Mutating a nanobody against a Clostridium helix-turn-helix protein

The target was a helix-turn-helix domain protein from Clostridium, and the sequence used may be just one domain of it.

Target sequence: MKVKIARIKKGLTQTEMRKKLKEEYSVGMSPNKIVAIEKGDYTRLRYCEMIAISKALETPVQELFF

The binder was a nanobody (VHH), with this starting sequence: QVQLVESGGGSVQAGGSLRLSCAASGNFIRYSIMGWFRQGPGKEREGVASIYTSEDETYYTDSVKGRFTISQDNAKNTIYLQMNSLKPEDTAMYFCAGFGPRDGYRPDDLTPFYWGRGTQVTVSS

Modelled complex:
């Protein structure tokens, strides 16, 4: 939920967020994985992806994921 | 392979206290971000508290600030959650989780997020 709220505050759709992650941070992420992460399912979450999301949303890791 | 084992759960009356422990295999908590999550009946899992173990930097969700304290003991490779002034709405399965070193080194790009199995906390009115 916190990741979804932060994305919305940045004015990004999920598609725009995926594009930003790929273009600016070299992190490819499927639509299903973004949905899972926004629901708090971190089963497939990798460290580099967590860092990239934090940077893309300009929000600290602890606030987004913890 | 990393294992996280929670303990210290149980039943307590409202206003009471419990201390949860999360013992990690190896040197897992060193150079890590670790935290506690909880999942109440019929609810989604939510973050409660976290710590960057190298910096000893803590974070708390608003609903537990002032009541819960996260801490670490690197010698025992363990993190703790001291829960005071417990309320019935704190009833949940509590999970230890986070990123830590793989093979004794700092997390790399491929390090997965690890979950413990959980410990039940029940707060009765």
């Amino acid at each position: 939920m916190k990741v979804k709220i932060a994305r919305i505050k940045k004015g990004l759709t999920q598609t725009e967020m995926r594009k930003k992650l790929k273009e600016e941070y070299s992190v490819g992420m499927s639509p299903n994985k973004i949905v899972a992460i926004e629901k708090g399912d971190y089963t497939r979450l990798r460290y580099c992806e967590m860092i990239a999301i934090s940077k893309a949303l300009e929000t600290p890791v602890q606030e987004l994921f913890f | 392979q990393v294992q996280l084992v929670e303990s210290g759960g149980g039943s307590v009356q409202a206003g009471g206290s419990l201390r949860l422990s999360c013992a990690a295999s190896g040197n897992f908590i060193r150079y890590s971000i670790m935290g506690w999550f909880r999942q109440g009946p019929g609810k989604e899992r939510e973050g409660v508290a976290s710590i960057y173990t190298s910096e000893d930097e803590t974070y708390y969700t608003d609903s537990v600030k002032g009541r819960f304290t996260i801490s670490q003991d690197n010698a025992k490779n363990t993190i703790y959650l001291q829960m005071n002034s417990l309320k019935p709405e704190d009833t949940a399965m509590y999970f230890c989780a986070g990123f830590g070193p793989r093979d004794g080194y700092r997390p790399d790009d491929l390090t997965p997020f690890y979950w413990g199995r959980g410990t039940q906390v029940t707060v009765s009115s």

The site on the target comprised Lys39, Tyr47, Cys48, Met50, Val61, Gln62, Glu63 and Phe65 in helices, and Tyr42, Leu45, Arg46 and Phe66 in loops. Numbering runs sequentially along each chain and follows no antibody scheme. All structures and binding outcomes described here were predicted by computation, and none was measured in an assay.

In the starting model, the binder's CDR2 gathered around target Gln62, where Ser50 and Glu57 made hydrogen bonds and Tyr52 and Tyr59 supplied packing. Binder Ile33 in CDR1 rested on target Phe66, while framework Phe37 met target Tyr42, Phe65 and Phe66. In CDR3, Phe99 lay against target Leu45, Arg46, Tyr47 and Met50, and binder Thr111 and Phe113 paired their backbones with target Tyr47 and Leu45, respectively. Each step mutated the best binder so far, called the reference, and was compared with it.

Step 1. Tyr52Thr and Phe113Tyr made the modelled interaction weaker, so the starting design remained the reference. The nanobody shifted on the target. Binder residue 52 moved from target Gln62 to target Ile51, and Tyr113 kept only target Phe66, giving up Tyr42 and the backbone bond to Leu45. Binder Ile33 found new partners, but Phe37 lost part of its aromatic packing and Glu57 lost its hydrogen bond. The new contacts apparently did not repay those losses.

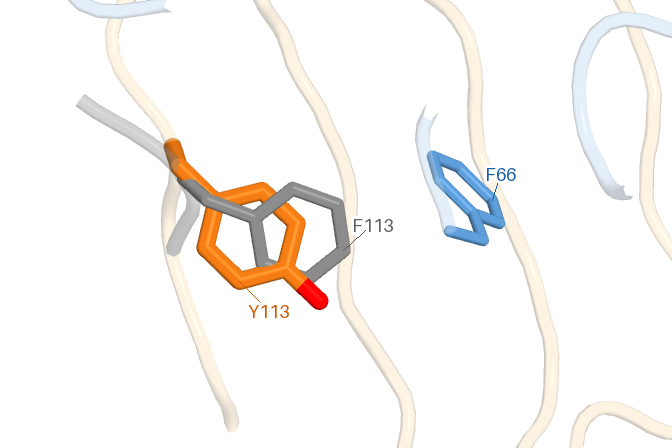
Phe113Tyr near target Phe66, with the old binder laid onto the new pose, the old side chain in gray, the new one in orange and the target in blue. Each close-up shows one of several predicted models, with close polar atoms joined by dashes; the text counts only contacts that most of the models share.

Step 2. With Ser50His and Phe113Tyr, the nanobody was far less likely to bind, by the model, and both mutations were dropped. Binder Ser50 had hydrogen-bonded to target Gln62 while sitting against Phe66, a space that may be too tight for a histidine ring. The variant could not be placed reliably on the target, so its contacts offered no test of that idea.

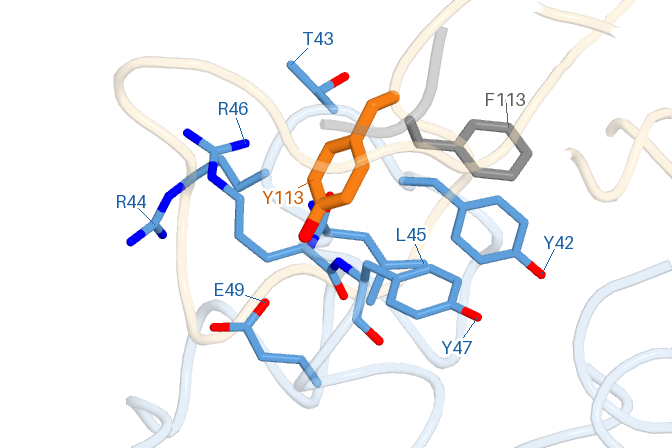
Phe113Tyr, with the variant laid onto the earlier design's pose, near target Tyr42, Leu45, Arg46 and Tyr47.

Step 3. Glu57Lys and Tyr59His were predicted to be advantageous, and this variant became the reference. Binder residue 57 kept its bond to target Gln62, which used the binder's backbone and so needed no particular side chain. Tyr59 had covered target Gln62, Glu63 and Phe66, whereas the smaller histidine met only Gln62. The contacts alone did not explain the gain. Exchanging a negative charge for a positive one may have suited the neighborhood of target Glu63, although neither mutation was tested alone.

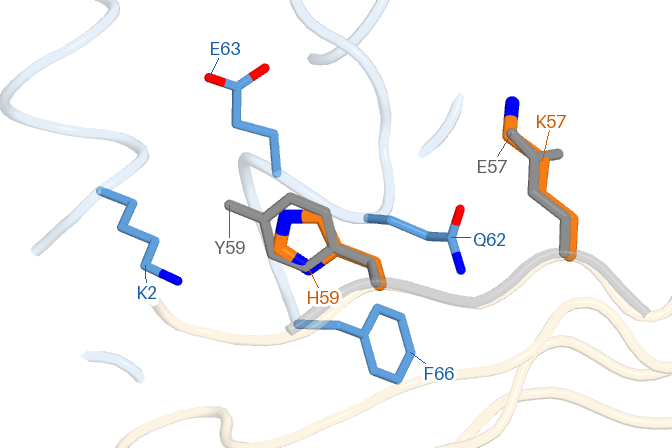
Tyr59His and Glu57Lys with target Lys2, Gln62, Glu63 and Phe66.

Step 4. The variant carrying Tyr52Ser and Phe99Trp was expected to be a weaker binder and was set aside. Serine hardly reached target Gln62, on which the tyrosine had rested. The larger ring at binder position 99 gained target Phe65 and Phe66 but left Arg46, and binder Phe113 lost both its packing and its backbone bond with target Leu45. Extra bulk in the middle of the interface may have displaced neighboring contacts.

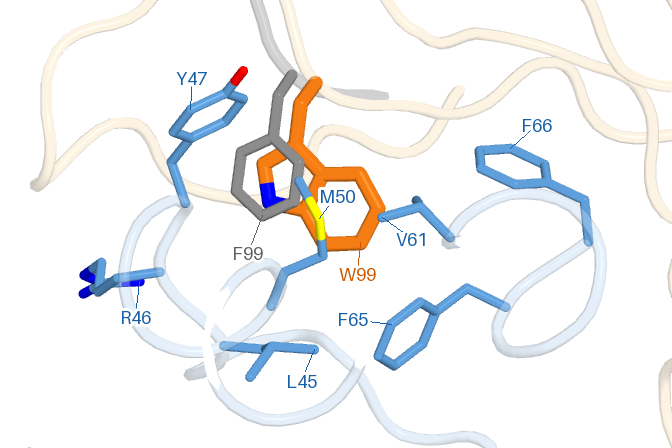
Phe99Trp among target Leu45, Arg46, Tyr47, Met50, Val61, Phe65 and Phe66.

Step 5. Tyr52Thr together with Pro107Tyr weakened the modelled interaction, leaving the reference unchanged. Threonine still touched target Gln62, but binder Tyr107 only grazed target Tyr47, against which the proline had been packed. Proline both stiffens a loop and fits well against aromatic rings, so either property may have been missed. A new contact between binder Pro112 and target Arg46 did not rescue the pair.

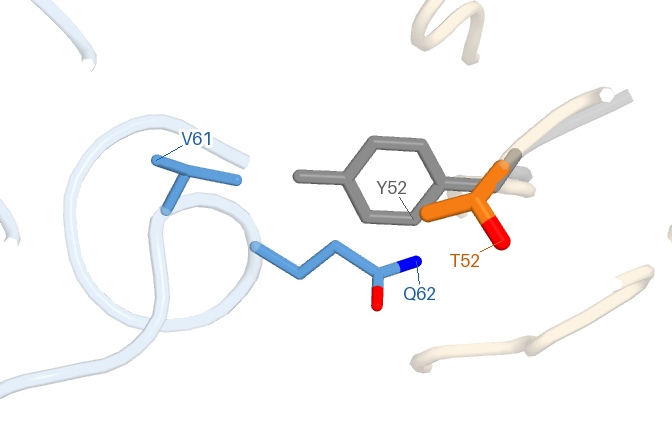
Tyr52Thr beside target Val61 and Gln62.

Step 6. Lys57Tyr and Gly98Tyr were predicted to be severely damaging and were not kept. No dependable bound arrangement emerged. In the reference, binder Lys57 had bonded to target Gln62 through its backbone, and Gly98 had just brushed target Phe66. A large ring in place of glycine could have crowded the base of CDR3, though losing the lysine's charge may also have mattered.

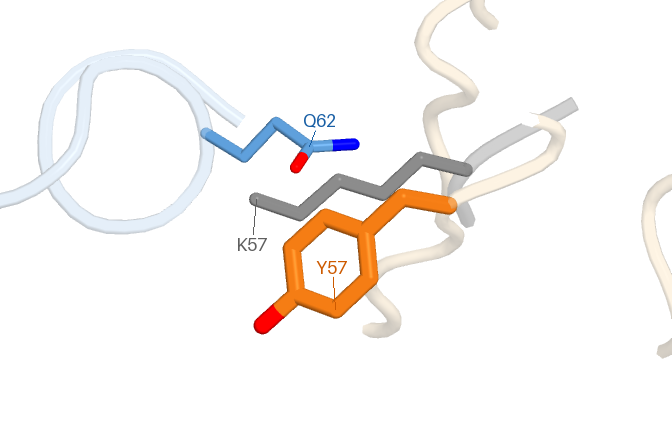
Lys57Tyr beside target Gln62.

Step 7. After Phe99Val and Phe113Arg, the model made binding much less likely, and the reference stood. The two binder phenylalanines had together covered target Tyr42, Leu45, Arg46, Tyr47, Met50 and Phe66. The variant's position was too uncertain for contacts to be assigned. Shrinking one side chain and putting a charge on the other plausibly removed too much hydrophobic packing at once.

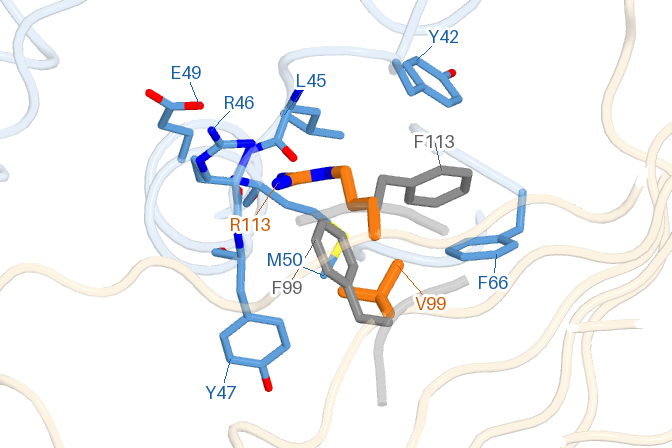
Phe99Val and Phe113Arg, with the variant laid onto the earlier design's pose, near target Tyr42, Leu45, Tyr47, Met50 and Phe66.

Step 8. Pro112Ala and Phe113Ser were predicted to be tolerated, with little net change, and the reference was retained. Binder Ser113 gave up the ring's packing but kept the backbone bond to target Leu45 and added a hydrogen bond to the backbone of target Tyr42. Binder Ala112 settled against target Arg44, while Phe99 lost target Leu45 and Arg46. Gains and losses seemed to balance, suggesting that position 113 did not require an aromatic ring.

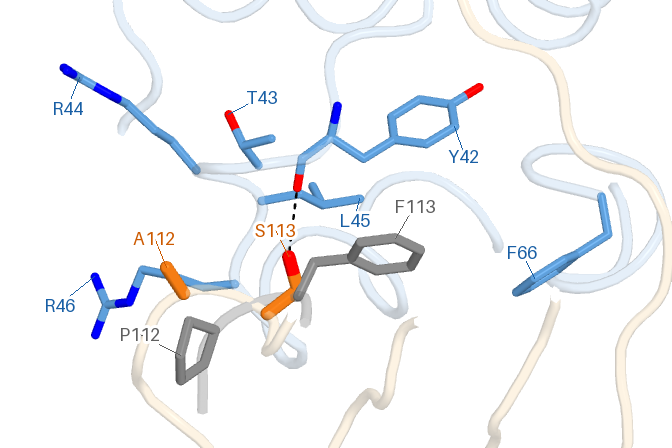
Phe113Ser and Pro112Ala with target Tyr42, Thr43, Arg44, Leu45, Arg46 and Phe66.

Step 9. His59Arg with Gly98Asp gave what was expected to be a much weaker binder, and it was discarded. Binder His59 had leaned on target Gln62, but the model found no trustworthy placement for the variant. Aspartate at position 98 may have buried a charge near target Phe66, which is costly without a polar partner. The arginine's share could not be separated.

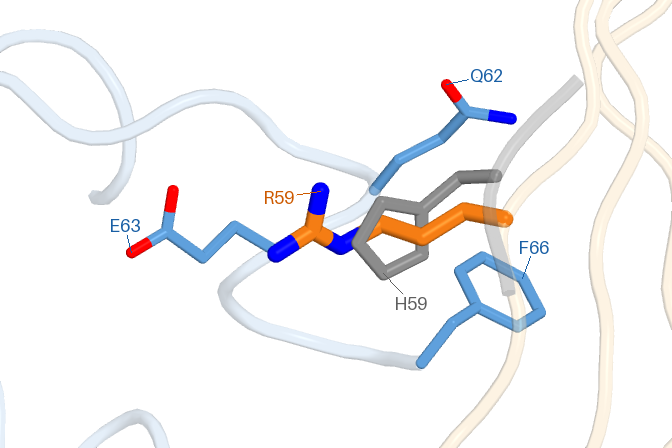
His59Arg near target Gln62, Glu63 and Phe66.

Step 10. With Tyr52Ile and Phe99Tyr, the modelled interaction got weaker, and neither was carried forward. Isoleucine still met target Gln62. Binder Tyr99 preserved the phenylalanine's contacts and added a hydrogen bond to the backbone of target Leu45, while binder Phe113 stopped packing against that leucine. A new hydrogen bond need not be a net gain, because the groups forming it must first shed water. The missing ring at position 52 was another possible cause.

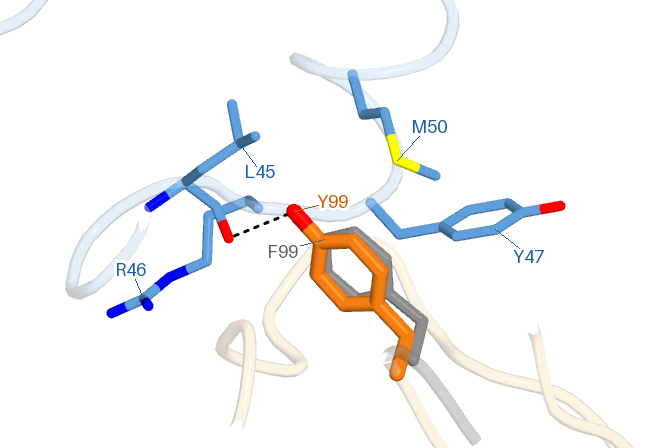
Phe99Tyr against target Leu45, Arg46, Tyr47 and Met50.

Step 11. The prediction for Ile33Lys and Asp108Tyr was heavy damage, so the reference held. Binder Ile33 had been nestled against target Val61 and Phe66, whereas Asp108 had only skimmed target Tyr47. The variant had no convincing bound structure to inspect, but a charged lysine would probably have been a poor match for that hydrophobic patch.

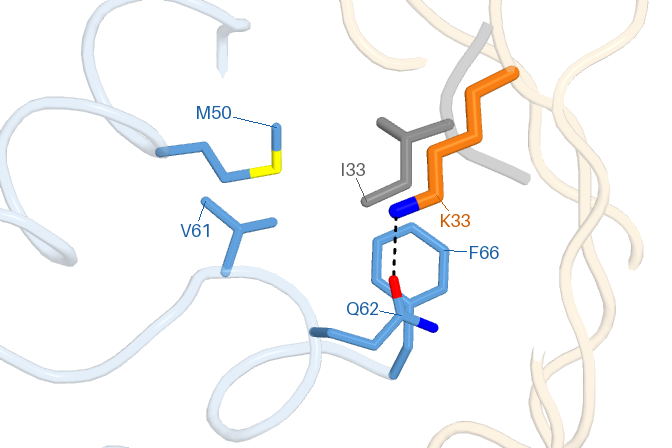
Ile33Lys near target Met50, Val61, Gln62 and Phe66.

Step 12. Ile33Val and Tyr52Glu left the nanobody less likely to bind, by the model, and were rejected. The shorter valine kept target Phe66 but no longer reached Val61, and glutamate made scant contact with target Gln62. Binder Trp115 also parted from target Tyr42. Thinner packing at both mutated positions was a reasonable explanation.

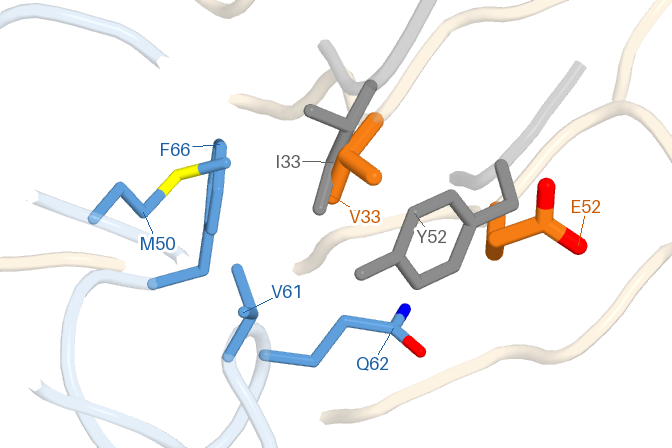
Ile33Val and Tyr52Glu with target Met50, Val61, Gln62 and Phe66.

Step 13. Gly98Leu and Phe113Tyr greatly weakened predicted binding, and the reference stayed. No reliable complex replaced the one in which binder Phe113 had touched target Tyr42, Leu45 and Phe66. Aromatic, acidic and aliphatic replacements of binder Gly98 had now all accompanied large losses, suggesting a need for glycine's small size or backbone freedom. However, Phe113Tyr had also appeared in earlier setbacks.

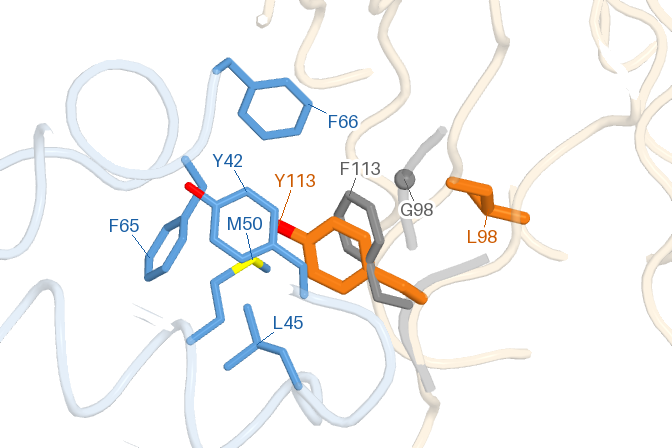
Phe113Tyr and Gly98Leu near target Tyr42, Leu45, Met50, Phe65 and Phe66.

Step 14. Thr111Asp and Phe113Leu made the modelled interaction stronger, and both entered the reference. Binder Asp111 maintained the backbone bond with target Tyr47. Leu113 kept only target Tyr42, surrendering Phe66 and Leu45, including the backbone bond, and binder Trp115 left target Tyr42. Meanwhile, binder Asp109 gained a backbone-to-backbone hydrogen bond with target Tyr47. The pair may have let CDR3 settle more favorably along that part of the target.

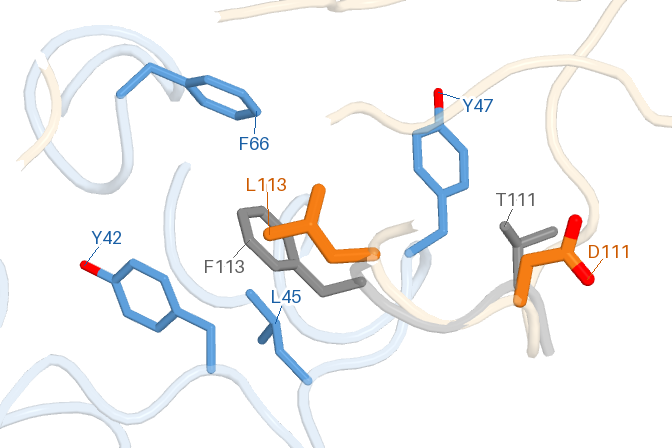
Phe113Leu and Thr111Asp with target Tyr42, Leu45, Tyr47 and Phe66.

Step 15. Pro107Tyr and the reversion Leu113Phe were expected to give a far weaker binder and were not adopted. Phenylalanine recovered its former contacts, and binder Tyr107 still lay against target Tyr47, but the bond between binder Asp109 and target Tyr47 disappeared. This suggested that the seating of the loop mattered more than extra packing at position 113.

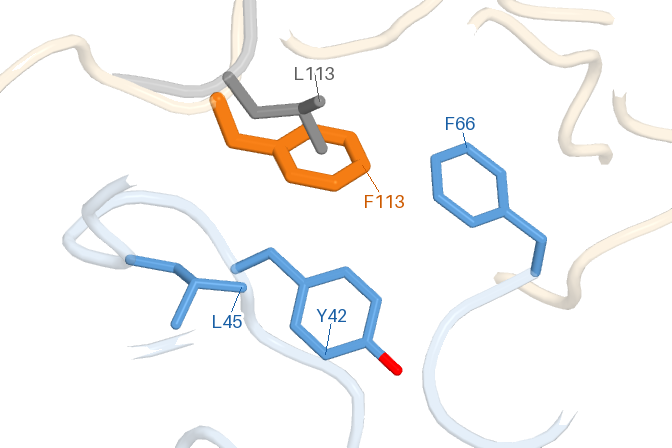
Leu113Phe beside target Tyr42, Leu45 and Phe66.

Step 16. Thr53Ile and Arg102Pro were predicted to be very damaging, and the reference was kept. Neither binder position touched the target consistently, before or after. Binder Asp109 nevertheless lost its bond to target Tyr47, even as binder Glu44 and Trp115 gained contact with target Lys39 and Tyr42, respectively. The effect was presumably indirect, perhaps because proline restricted the shape of CDR3.

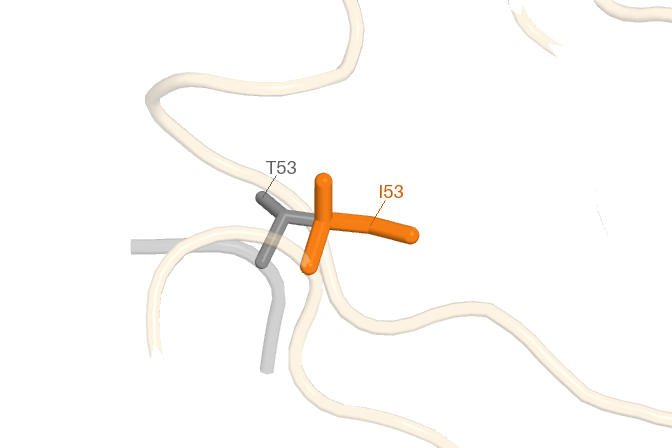
Thr53Ile, with no target residue close enough to be drawn.

Step 17. Ser32Trp with Pro107Tyr made binding far less likely, by the model, and the pair was dropped. Binder position 32 made no lasting target contact with either side chain, and position 107 stayed against target Tyr47. Once more, binder Asp109 lost its backbone bond to that tyrosine, which pointed to altered loop geometry without showing which mutation caused it.

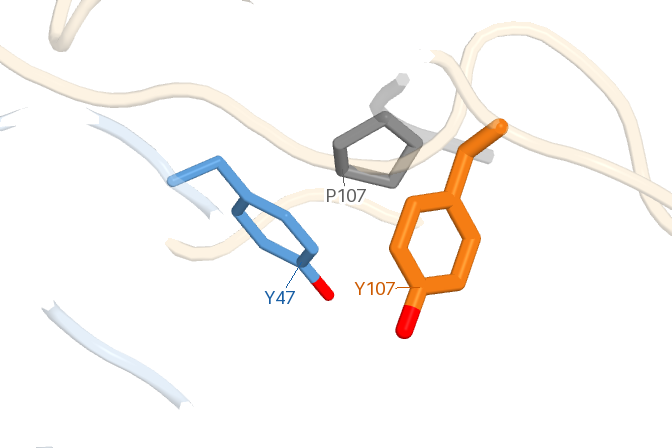
Pro107Tyr beside target Tyr47, with the old binder laid onto the new pose.

The best design was the reference from step 14, carrying Glu57Lys, Tyr59His, Thr111Asp and Phe113Leu. It was expected to be a much stronger binder than the starting nanobody, and its interface was predicted with confidence.

Final sequence: QVQLVESGGGSVQAGGSLRLSCAASGNFIRYSIMGWFRQGPGKEREGVASIYTSEDKTHYTDSVKGRFTISQDNAKNTIYLQMNSLKPEDTAMYFCAGFGPRDGYRPDDLDPLYWGRGTQVTVSS

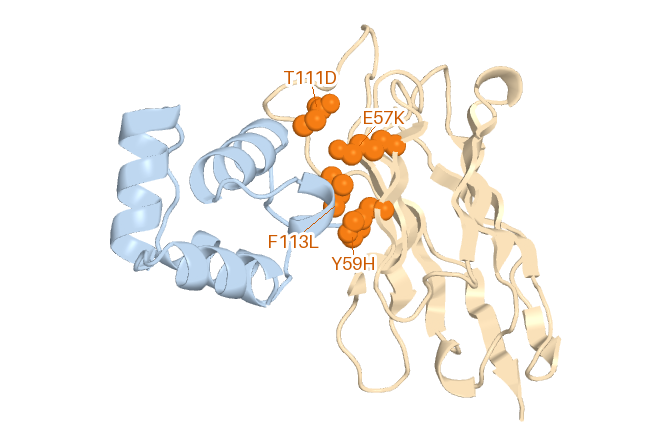
The whole final complex, with the target in pale blue, the binder in pale orange and the side chains that differ from the start as orange spheres.

Against this target, the predictions favored a hydrophobic center, with binder Ile33 and Phe37 on target Phe66, binder Phe99 on target Arg46, Tyr47 and Met50, and binder Phe37 and Leu113 on target Tyr42. Around target Gln62, they favored a small polar Ser50, an aromatic Tyr52, and Lys57 paired with His59. They also favored a CDR3 whose backbone at Asp109, Leu110 and Asp111 hydrogen-bonded to the target stretch from Arg46 to Cys48, an arrangement seen with Pro107 retained and Asp111 and Leu113 introduced together.

The binder changes to avoid, by these predictions, were adding a side chain at Gly98, replacing Tyr52 or Phe99, placing histidine at 50, placing a positive charge at 33 or 113, and placing tyrosine at 107 or 113. Because mutations always came in pairs, each single-position preference remained an inference. Added contacts did not reliably help, and every variant that lost the backbone bond between binder Asp109 and target Tyr47 was predicted to bind far more weakly.